# A nanobody against a bacterial HIT domain-containing protein

The target is a HIT domain-containing protein from bacteria, possibly one domain of a longer chain: MDESQRLAGFRAKFRVDELLVAKTPAWSWSVRPAQATLGCGVLSLNRHAAQFSEVTAAEMADLSGLLGKLERAVQSAFGYDRINYLMLMMVDHQVHFHVIPRYAASRQFAGLEWVDPGWPAFPALTEQQHDRRTDVLALIHQELQAACTD

The starting binder is a 125-residue nanobody (VHH): QVQLQESGGGLVQAGGSLRLSCAASGRTKSLEYMGWFRQAPGKEREFVATIELSDGTTYYTDSVKGRFTISRDNAKNTVYLQMNSLKPDDTAVYYCAAVYKLLGPVSSTSSYAYWGQGTQVTVSS

Predicted starting complex, target first:
């Protein structure tokens, strides 16, 4: 399987283009399909790379600006207490972070209660809250997009 | 984030009137729709009325047409529900709801991202 196919497979699996919130020349920030906590996202490199050490200095500098935008938007949208970045790549061998906002107390959004079941311990990354509400990702996506334009 | 605060609920005799208010605070300037849903004991939350904040277009469920009027005051980030000719069947908790962009049916609870805590309306016979 070539690099182009691996990158395309990753982007399809995580619905990166459909759930895109913001993009730079090197990185994409998208809503994570499985919402372990409210506002979970994915930060992924726009070119294929299987190891973090392959990311260039220029690409890391590019990420710095996106992180500022991401943190302001997620804070404005959902009011997290902490934010976690996890680069695991155990299954998906494409440079990406799971972005996990953390909450000491529950939040209300889309008429639903959102909790952080792992607080204050490690994030419960395998959880999927409210996955039967297929419209919820669209509302989260819309909220983060609005927070970026403020 | 948007916070919604309802007020104006209470006890009223059949045939009477009440006016509900919902004040929005927080990041309100991008809100496009605000409306009202209600929930009677043991029933699902049902659509009452919604208004499009930019142009004032209104939508009502059939059972309230001619009796209820939704209106807006964009300067105060507030919507109102004027409820006239109230019936015992109108008894419910009334919830304010809001969304930046309506991506589904106006009558569906799943179309709205923000909700208030509700205000009780009780219509006695």
């Amino acid at each position: 399987m070539d690099e182009s196919q691996r990158l395309a497979g990753f982007r399809a699996k995580f619905r990166v283009d459909e759930l895109l919130v913001a993009k730079t020349p090197a990185w994409s920030w998208s809503v994570r399909p499985a919402q372990a906590t409210l506002g979970c996202g994915v930060l992924s490199l726009n070119r294929h790379a299987a190891q973090f050490s392959e990311v260039t200095a220029a690409e890391m500098a590019d990420l710095s600006g996106l992180l500022g935008k991401l943190e302001r938007a997620v804070q404005s949208a959902f009011g997290y207490d902490r934010i976690n970045y996890l680069m695991l790549m155990m299954v998906d061998h494409q440079v990406h972070f799971h972005v996990i906002p953390r909450y000491a107390a529950s939040r209300q959004f889309a008429g639903l209660e959102w909790v952080d079941p792992g607080w204050p311990a490690f994030p419960a990354l395998t959880e999927q809250q409210h996955d039967r509400r297929t419209d919820v990702l669209a509302l989260i996506h819309q909220e983060l997009q609005a927070a970026c334009t403020d | 984030q948007v916070q919604l605060q309802e007020s104006g609920g209470g006890l009223v005799q059949a045939g009477g009137s009440l006016r509900l208010s919902c004040a929005a605070s927080g990041r309100t300037k991008s809100l496009e729709y605000m409306g009202w849903f209600r929930q009677a004991p043991g029933k699902e939350r049902e659509f009452v009325a919604t208004i499009e904040l930019s142009d004032g277009t209104t939508y009502y469920t059939d059972s309230v047409k001619g009796r209820f009027t939704i209106s807006r005051d964009n300067a105060k980030n507030t919507v109102y529900l004027q409820m006239n000719s109230l019936k015992p069947d109108d008894t419910a908790v009334y919830y304010c709801a809001a969304v930046y962009k309506l991506l589904g049916p106006v009558s569906s609870t799943s179309s709205y991202a923000y909700w208030g805590q509700g205000t009780q309306v009780t219509v006695s016979s």

Residues are numbered sequentially along each chain, without an antibody numbering scheme. No experiment underlies the structures or outcomes here; all are computed predictions.

The site centers on a target helix carrying Asp135, Ala138, Leu139, Gln142, Glu143, Ala146 and Ala147, with Asp150 just beyond it. Nearby lie the target's Ser76, on another helix, and Phe109, Ala110 and Gly111, where a strand gives way to a loop. The nanobody meets this surface mainly with CDR3, joined by Arg27 of CDR1 and the framework residues Gln1 and Trp115.

Each variant is built on the best design so far, called the baseline, and compared with it.

## CDR1 and CDR3 along the helix

The first variant has lysine in place of the binder's Glu32 and valine in place of Leu103. Glu32, in CDR1, has no lasting contact with the target, while Leu103, in CDR3, only grazes the target's Ala138 and Gln142. The variant ranks worse, and the starting design remains the baseline. The complex cannot be modelled with confidence, so no new contacts can be read from it. A charge reversal or a shorter, β-branched side chain might disturb the loops, but their effects cannot be separated here.

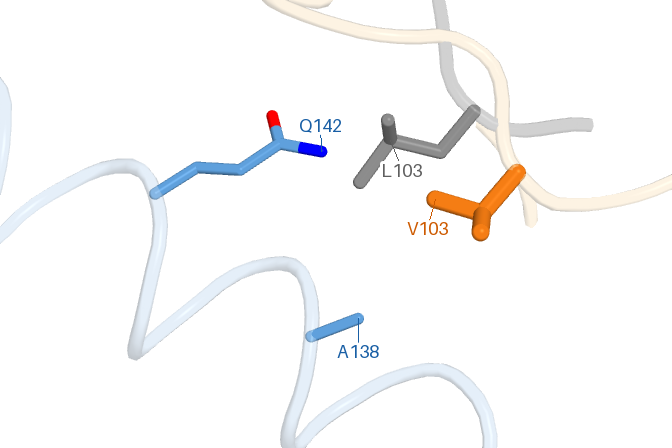
Valine in place of Leu103 near Ala138 and Gln142, with the old side chain gray, the new one orange and the target's residues blue. Here and below, any dashes link polar atoms that lie close in one sampled model; the text follows the consensus of the predictions, so the two can differ.

Next comes asparagine in place of the binder's Lys101, a CDR3 residue whose backbone hydrogen-bonds to the target's Gln142. The result is a predicted loss, with no reliable placement on the target. Asparagine offers the same backbone groups, so the contacts do not explain this.

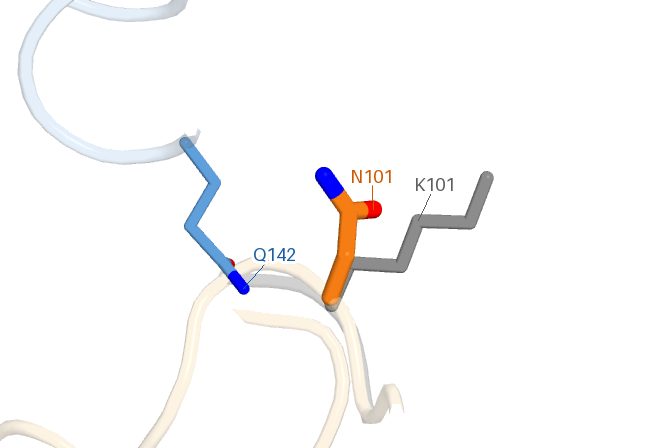
Asparagine in place of Lys101, beside the target's Gln142.

Another variant tries serine in place of Lys101, again at the backbone link to Gln142. It is predicted to bind more weakly, and its position is also uncertain. With both short, neutral side chains faring poorly, lysine's length or charge may matter, perhaps in shaping the loop.

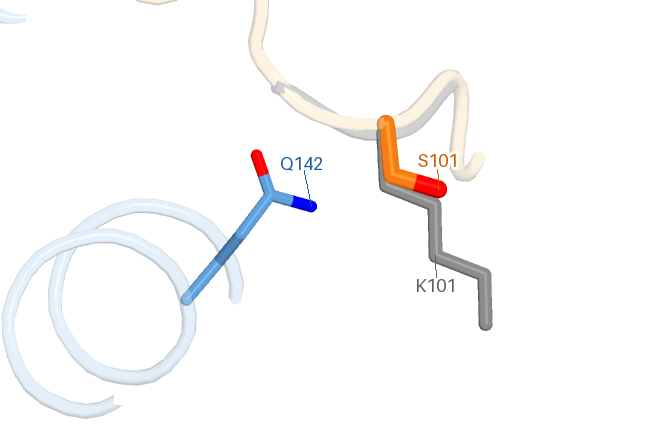
Serine in place of Lys101, with the target's Gln142.

Glutamate in place of the binder's Arg27 comes together with glycine in place of Ser111. Arg27 hydrogen-bonds to the target's Ser76, forms salt bridges with Glu143 and Asp150, and rests against Ala147 and Asp150. Ser111, in CDR3, just brushes the target's Leu139. The pair is computed to be unfavorable and is dropped. No dependable structure emerges, but a carboxylate facing acidic residues would be expected to turn attraction into repulsion. Glycine may also loosen CDR3.

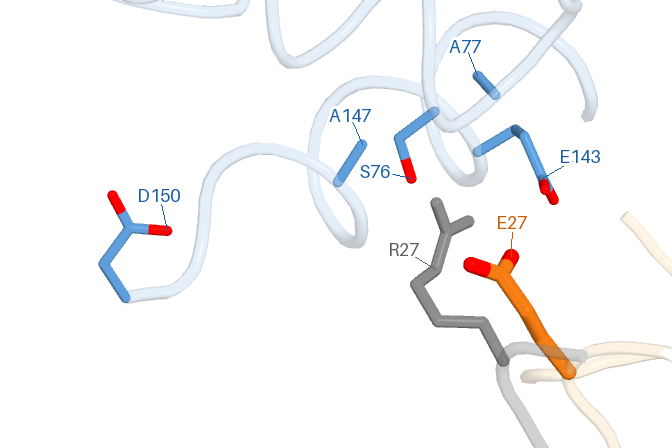
Glutamate in place of Arg27, among the target's Ser76, Glu143, Ala147 and Asp150.

Glutamine in place of Leu103 is a single replacement at the binder position that skims the target's Ala138 and Gln142. Predicted affinity is lower, and the model does not settle on a binding arrangement. Such faint contacts explain little, though leucine's nonpolar bulk might help organize CDR3.

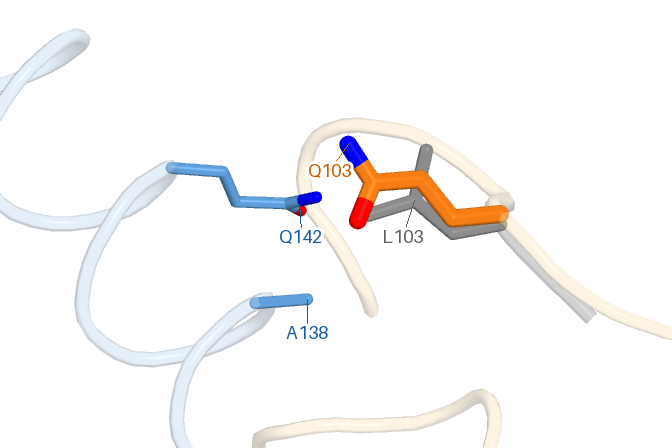
Glutamine in place of Leu103, near the target's Ala138 and Gln142.

## The end of CDR3, from Phe109 to Asp135

The following variant has lysine in place of the binder's Ala113. This alanine nestles against the target's Phe109 and Leu139 and shares a backbone-to-backbone hydrogen bond with Ala110. The variant ranks worse, leaving the starting design as the baseline. Its placement is unreliable, but a long, charged side chain is plausibly a poor fit for a snug, nonpolar spot.

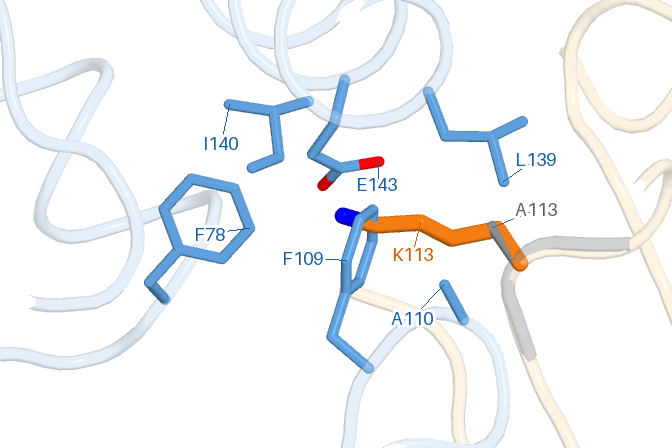
Lysine in place of Ala113, laid onto the baseline's pose near the target's Phe109, Ala110, Leu139 and Glu143.

Now consider aspartate in place of the binder's Ser110 with phenylalanine in place of Tyr114, both in CDR3. Ser110 touches and hydrogen-bonds to the target's Asp135. Tyr114 lies against the target's Phe109 and hydrogen-bonds to Glu143. Together they bring a predicted gain, and this variant becomes the baseline.

Asp110 contacts the target's Arg133 and Asp135, forming a salt bridge with the first while sitting close to the like charge of the second. Phe114, lacking a hydroxyl, only lightly touches Phe109 and Glu143. Elsewhere, the binder's Tyr100 gains a hydrogen bond to Glu143, and Gln1 settles against Phe109 and Glu143. The new salt bridge may outweigh the nearby repulsion, or the rearrangement around Glu143 may help. Neither replacement is tested alone, so neither can take the credit.

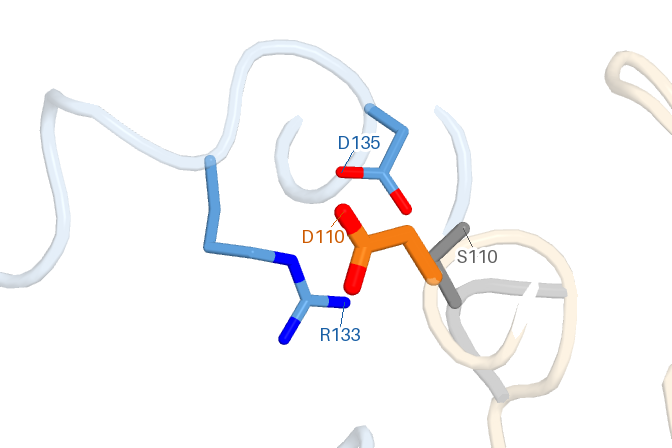
Aspartate in place of Ser110, beside the target's Arg133 and Asp135.

## The binder loops around Gln142 and Glu143

On this baseline, phenylalanine goes in place of the binder's Tyr100. The tyrosine, in CDR3, lies across the target's Gln142, Glu143 and Ala146 and hydrogen-bonds to Glu143. A large predicted loss follows, with no trustworthy model of the complex. Since only the hydroxyl is removed, a hydrogen-bond donor toward Glu143 probably matters more than the ring alone.

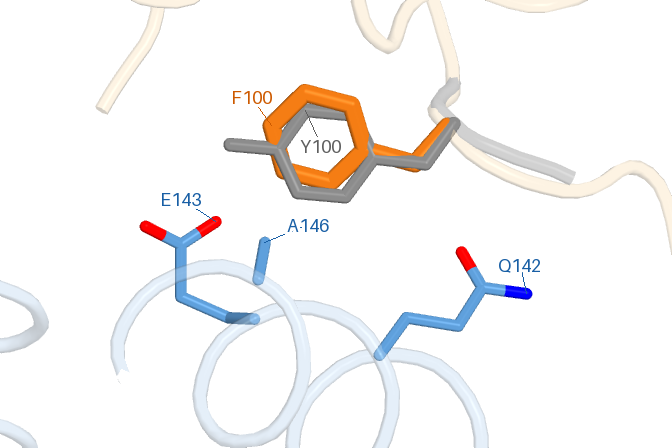
Phenylalanine in place of Tyr100, laid onto the baseline's pose at the target's Gln142, Glu143 and Ala146.

Serine in place of Lys101 returns, now alongside Asp110 and Phe114. In this baseline, Lys101 still bonds to the target's Gln142 through its backbone. The variant ranks far worse and again cannot be placed with confidence. The preference for lysine thus holds in both backgrounds, although the contacts still do not account for it.

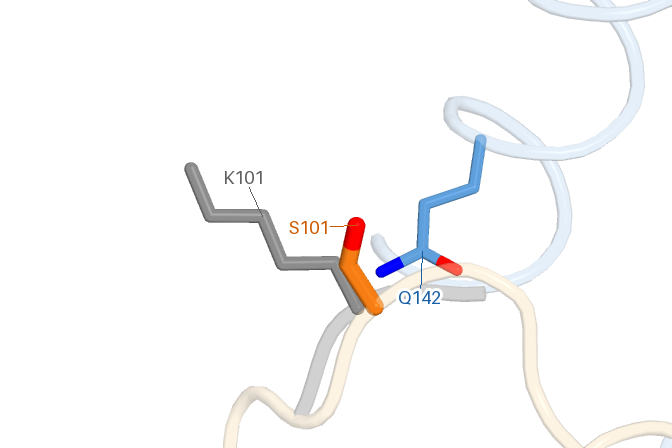
Serine in place of Lys101, shown with the target's Gln142.

The next replacement is arginine in place of Tyr100, whose ring covers the target's Gln142, Glu143 and Ala146 and whose hydroxyl bonds to Glu143. This variant is predicted to bind more tightly and is carried forward as the baseline. Arg100 forms a salt bridge with Glu143 and keeps contact with Ala146, while the binder's Phe114 moves against Glu143. The binder's Gln1 gives up its contact with Phe109 and its hydrogen bonds to Ala77 and Glu143. Arginine probably suits the site because it donates hydrogen bonds, as tyrosine does, and adds a complementary charge.

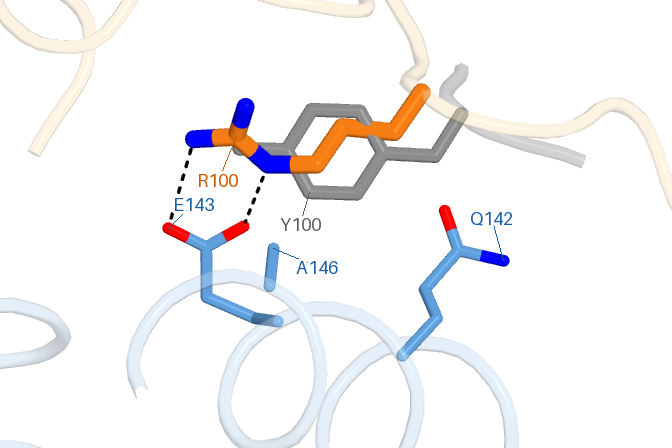
Arginine in place of Tyr100, facing the target's Gln142, Glu143 and Ala146.

Lysine in place of Arg100 is then paired with isoleucine in place of Leu103. In the baseline, Arg100 engages the target's Glu143 and Ala146, and Leu103 now rests on Ala138. Predicted affinity is much lower, and both replacements are discarded. The bound arrangement is uncertain. Lysine keeps the charge but lacks arginine's broad, planar set of donors, while isoleucine branches close to the backbone. Either could be responsible.

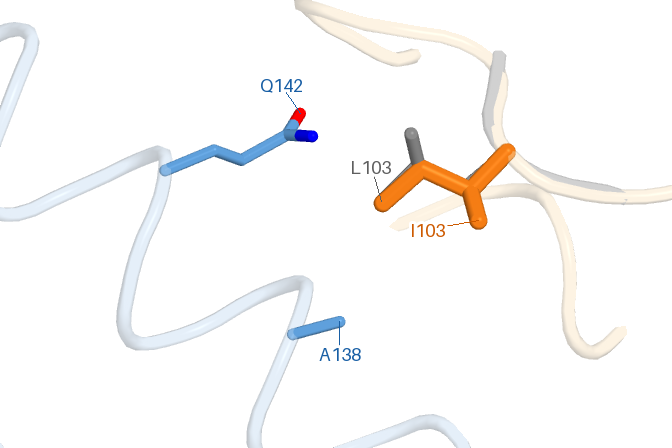
Isoleucine in place of Leu103, laid onto the baseline's pose near the target's Ala138 and Gln142.

Another pair is glutamine in place of the binder's Arg27 and phenylalanine in place of Val99. Arg27 maintains its salt bridges to the target's Glu143 and Asp150, its hydrogen bond to Ser76 and its contact with Ala147. Val99, in CDR3, makes only glancing contact with Leu139 and Gln142. The combination is computed to be strongly unfavorable and yields no credible complex. Neutral glutamine cannot form the salt bridges, and a bulky ring at position 99 may also crowd the loop.

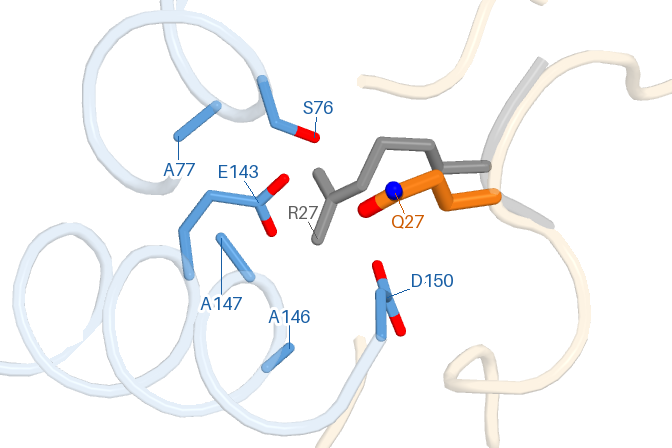
Glutamine in place of Arg27, laid onto the baseline's pose among the target's Ser76, Glu143, Ala147 and Asp150.

Glycine in place of Arg100 changes the binder residue that pairs with the target's Glu143 and leans on Ala146. The predicted loss is large, and the baseline stands. No convincing placement is found. With no side chain, glycine can supply neither contact, and its flexibility may unsettle CDR3 as well.

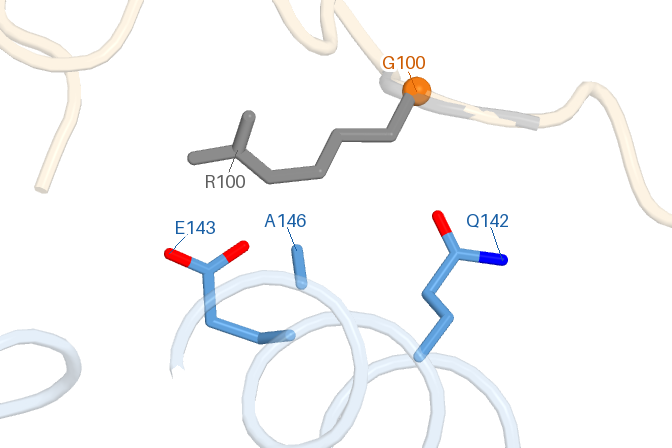
Glycine in place of Arg100, laid onto the baseline's pose at the target's Gln142, Glu143 and Ala146.

## The flanks of the site and CDR2

One variant combines tryptophan in place of the binder's Tyr112 with methionine in place of Ala113. Tyr112, in CDR3, has only marginal contact with the target's Ala110 and Leu139. Ala113 fits against Phe109 and Leu139, with its backbone bonded to Ala110. The variant ranks far worse and is set aside.

Trp112 stays as peripheral as the tyrosine. Met113 retains alanine's contacts and extends to the target's Gln142 and Glu143, so added contact does not ensure a better design. Taken with the lysine variant, this suggests limited room at position 113, though tryptophan could also be the cause.

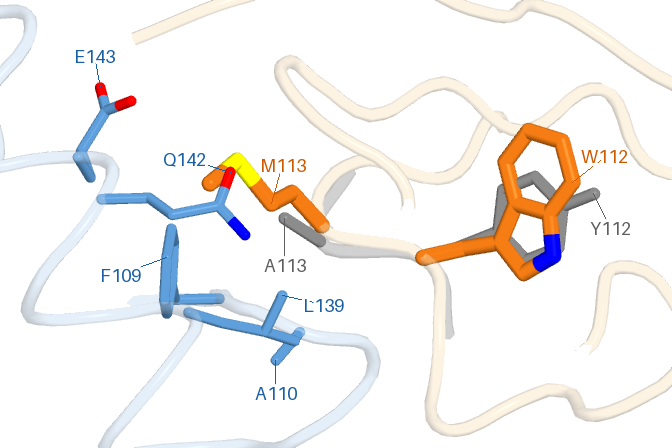
Tryptophan in place of Tyr112 and methionine in place of Ala113, with the target's Phe109, Ala110, Leu139, Gln142 and Glu143.

Lysine in place of the binder's Arg27 comes with methionine in place of Phe114. Arg27 links the target's Ser76, Glu143, Ala147 and Asp150, while Phe114 sits against Phe109 and Glu143. This pair is predicted to bind more weakly, so the baseline is unchanged. Lys27 keeps a salt bridge to Asp150 and touches Ala146, but loses the links to Ser76, Glu143 and Ala147. Met114 leaves Phe109 and scarcely reaches Glu143. Lysine seems unable to span arginine's partners, though the missing aromatic contact may count too.

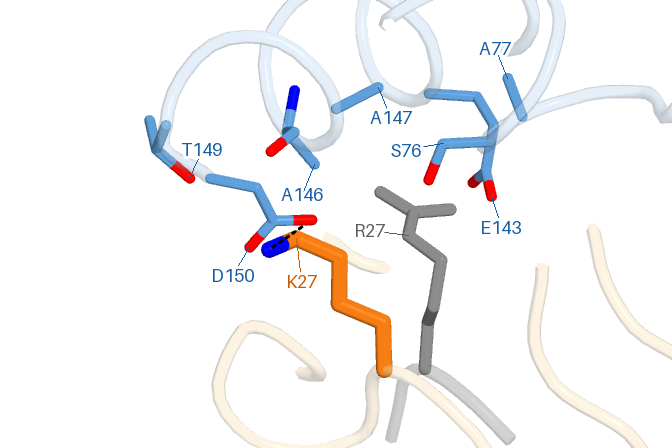
Lysine in place of Arg27, among the target's Ser76, Glu143, Ala146, Ala147 and Asp150.

In CDR2, lysine goes in place of the binder's Glu52, which has no persistent contact with the target. The replacement is computed to be favorable and joins the baseline. Lys52 makes no lasting contact either, so the interface offers no direct explanation. A more positive binder might suit this acidic site at long range, or the change might affect the binder's own loops.

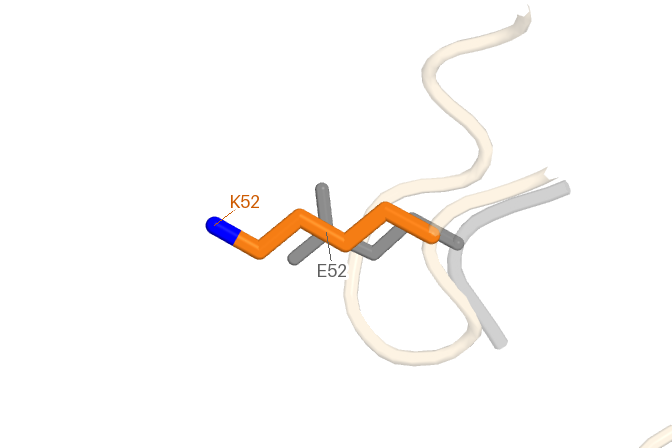
Lysine in place of Glu52, with no target residue close enough to be drawn.

## The design and its interface

The best design overall carries Lys52, Arg100, Asp110 and Phe114: QVQLQESGGGLVQAGGSLRLSCAASGRTKSLEYMGWFRQAPGKEREFVATIKLSDGTTYYTDSVKGRFTISRDNAKNTVYLQMNSLKPDDTAVYYCAAVRKLLGPVSSTDSYAFWGQGTQVTVSS

It ranks far better than the starting design, and its interface is predicted with confidence.

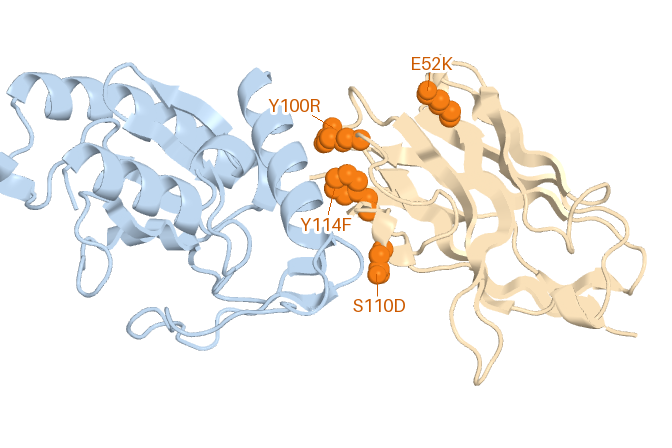
The whole final complex, with the target pale blue, the binder pale orange and the side chains that differ from the start as orange spheres.

The predictions favor long, positive hydrogen-bond donors facing the target's acidic residues. The binder's Arg100 pairs with Glu143 and touches Ala146, while Arg27 spans Ser76, Glu143 and Asp150. Arginine is the preferred choice at both positions, although every replacement at 27, and lysine at 100, is tested only alongside another change.

Near the target's Phe109 and Leu139, the predictions favor a small nonpolar residue at binder position 113, with aromatic Phe114 beside it. They favor Asp110, facing the target's Arg133, as a pair with Phe114. Backbone hydrogen bonds complete the interface, joining the binder's Gln1 to Ser76, Arg100 and Lys101 to Gln142, Asp110 to Arg133 and Ala113 to Ala110, while Trp115 rests on the target's Gly111. Lys101, Leu103 and Lys52 are also preferred, for reasons their contacts leave open.

The predictions argue against removing the side-chain donor at position 100, shortening Lys101 to a neutral residue, making position 103 polar or putting lysine at 113. Less certainly, they argue against any large side chain at 113 and against giving up the arginine at 27.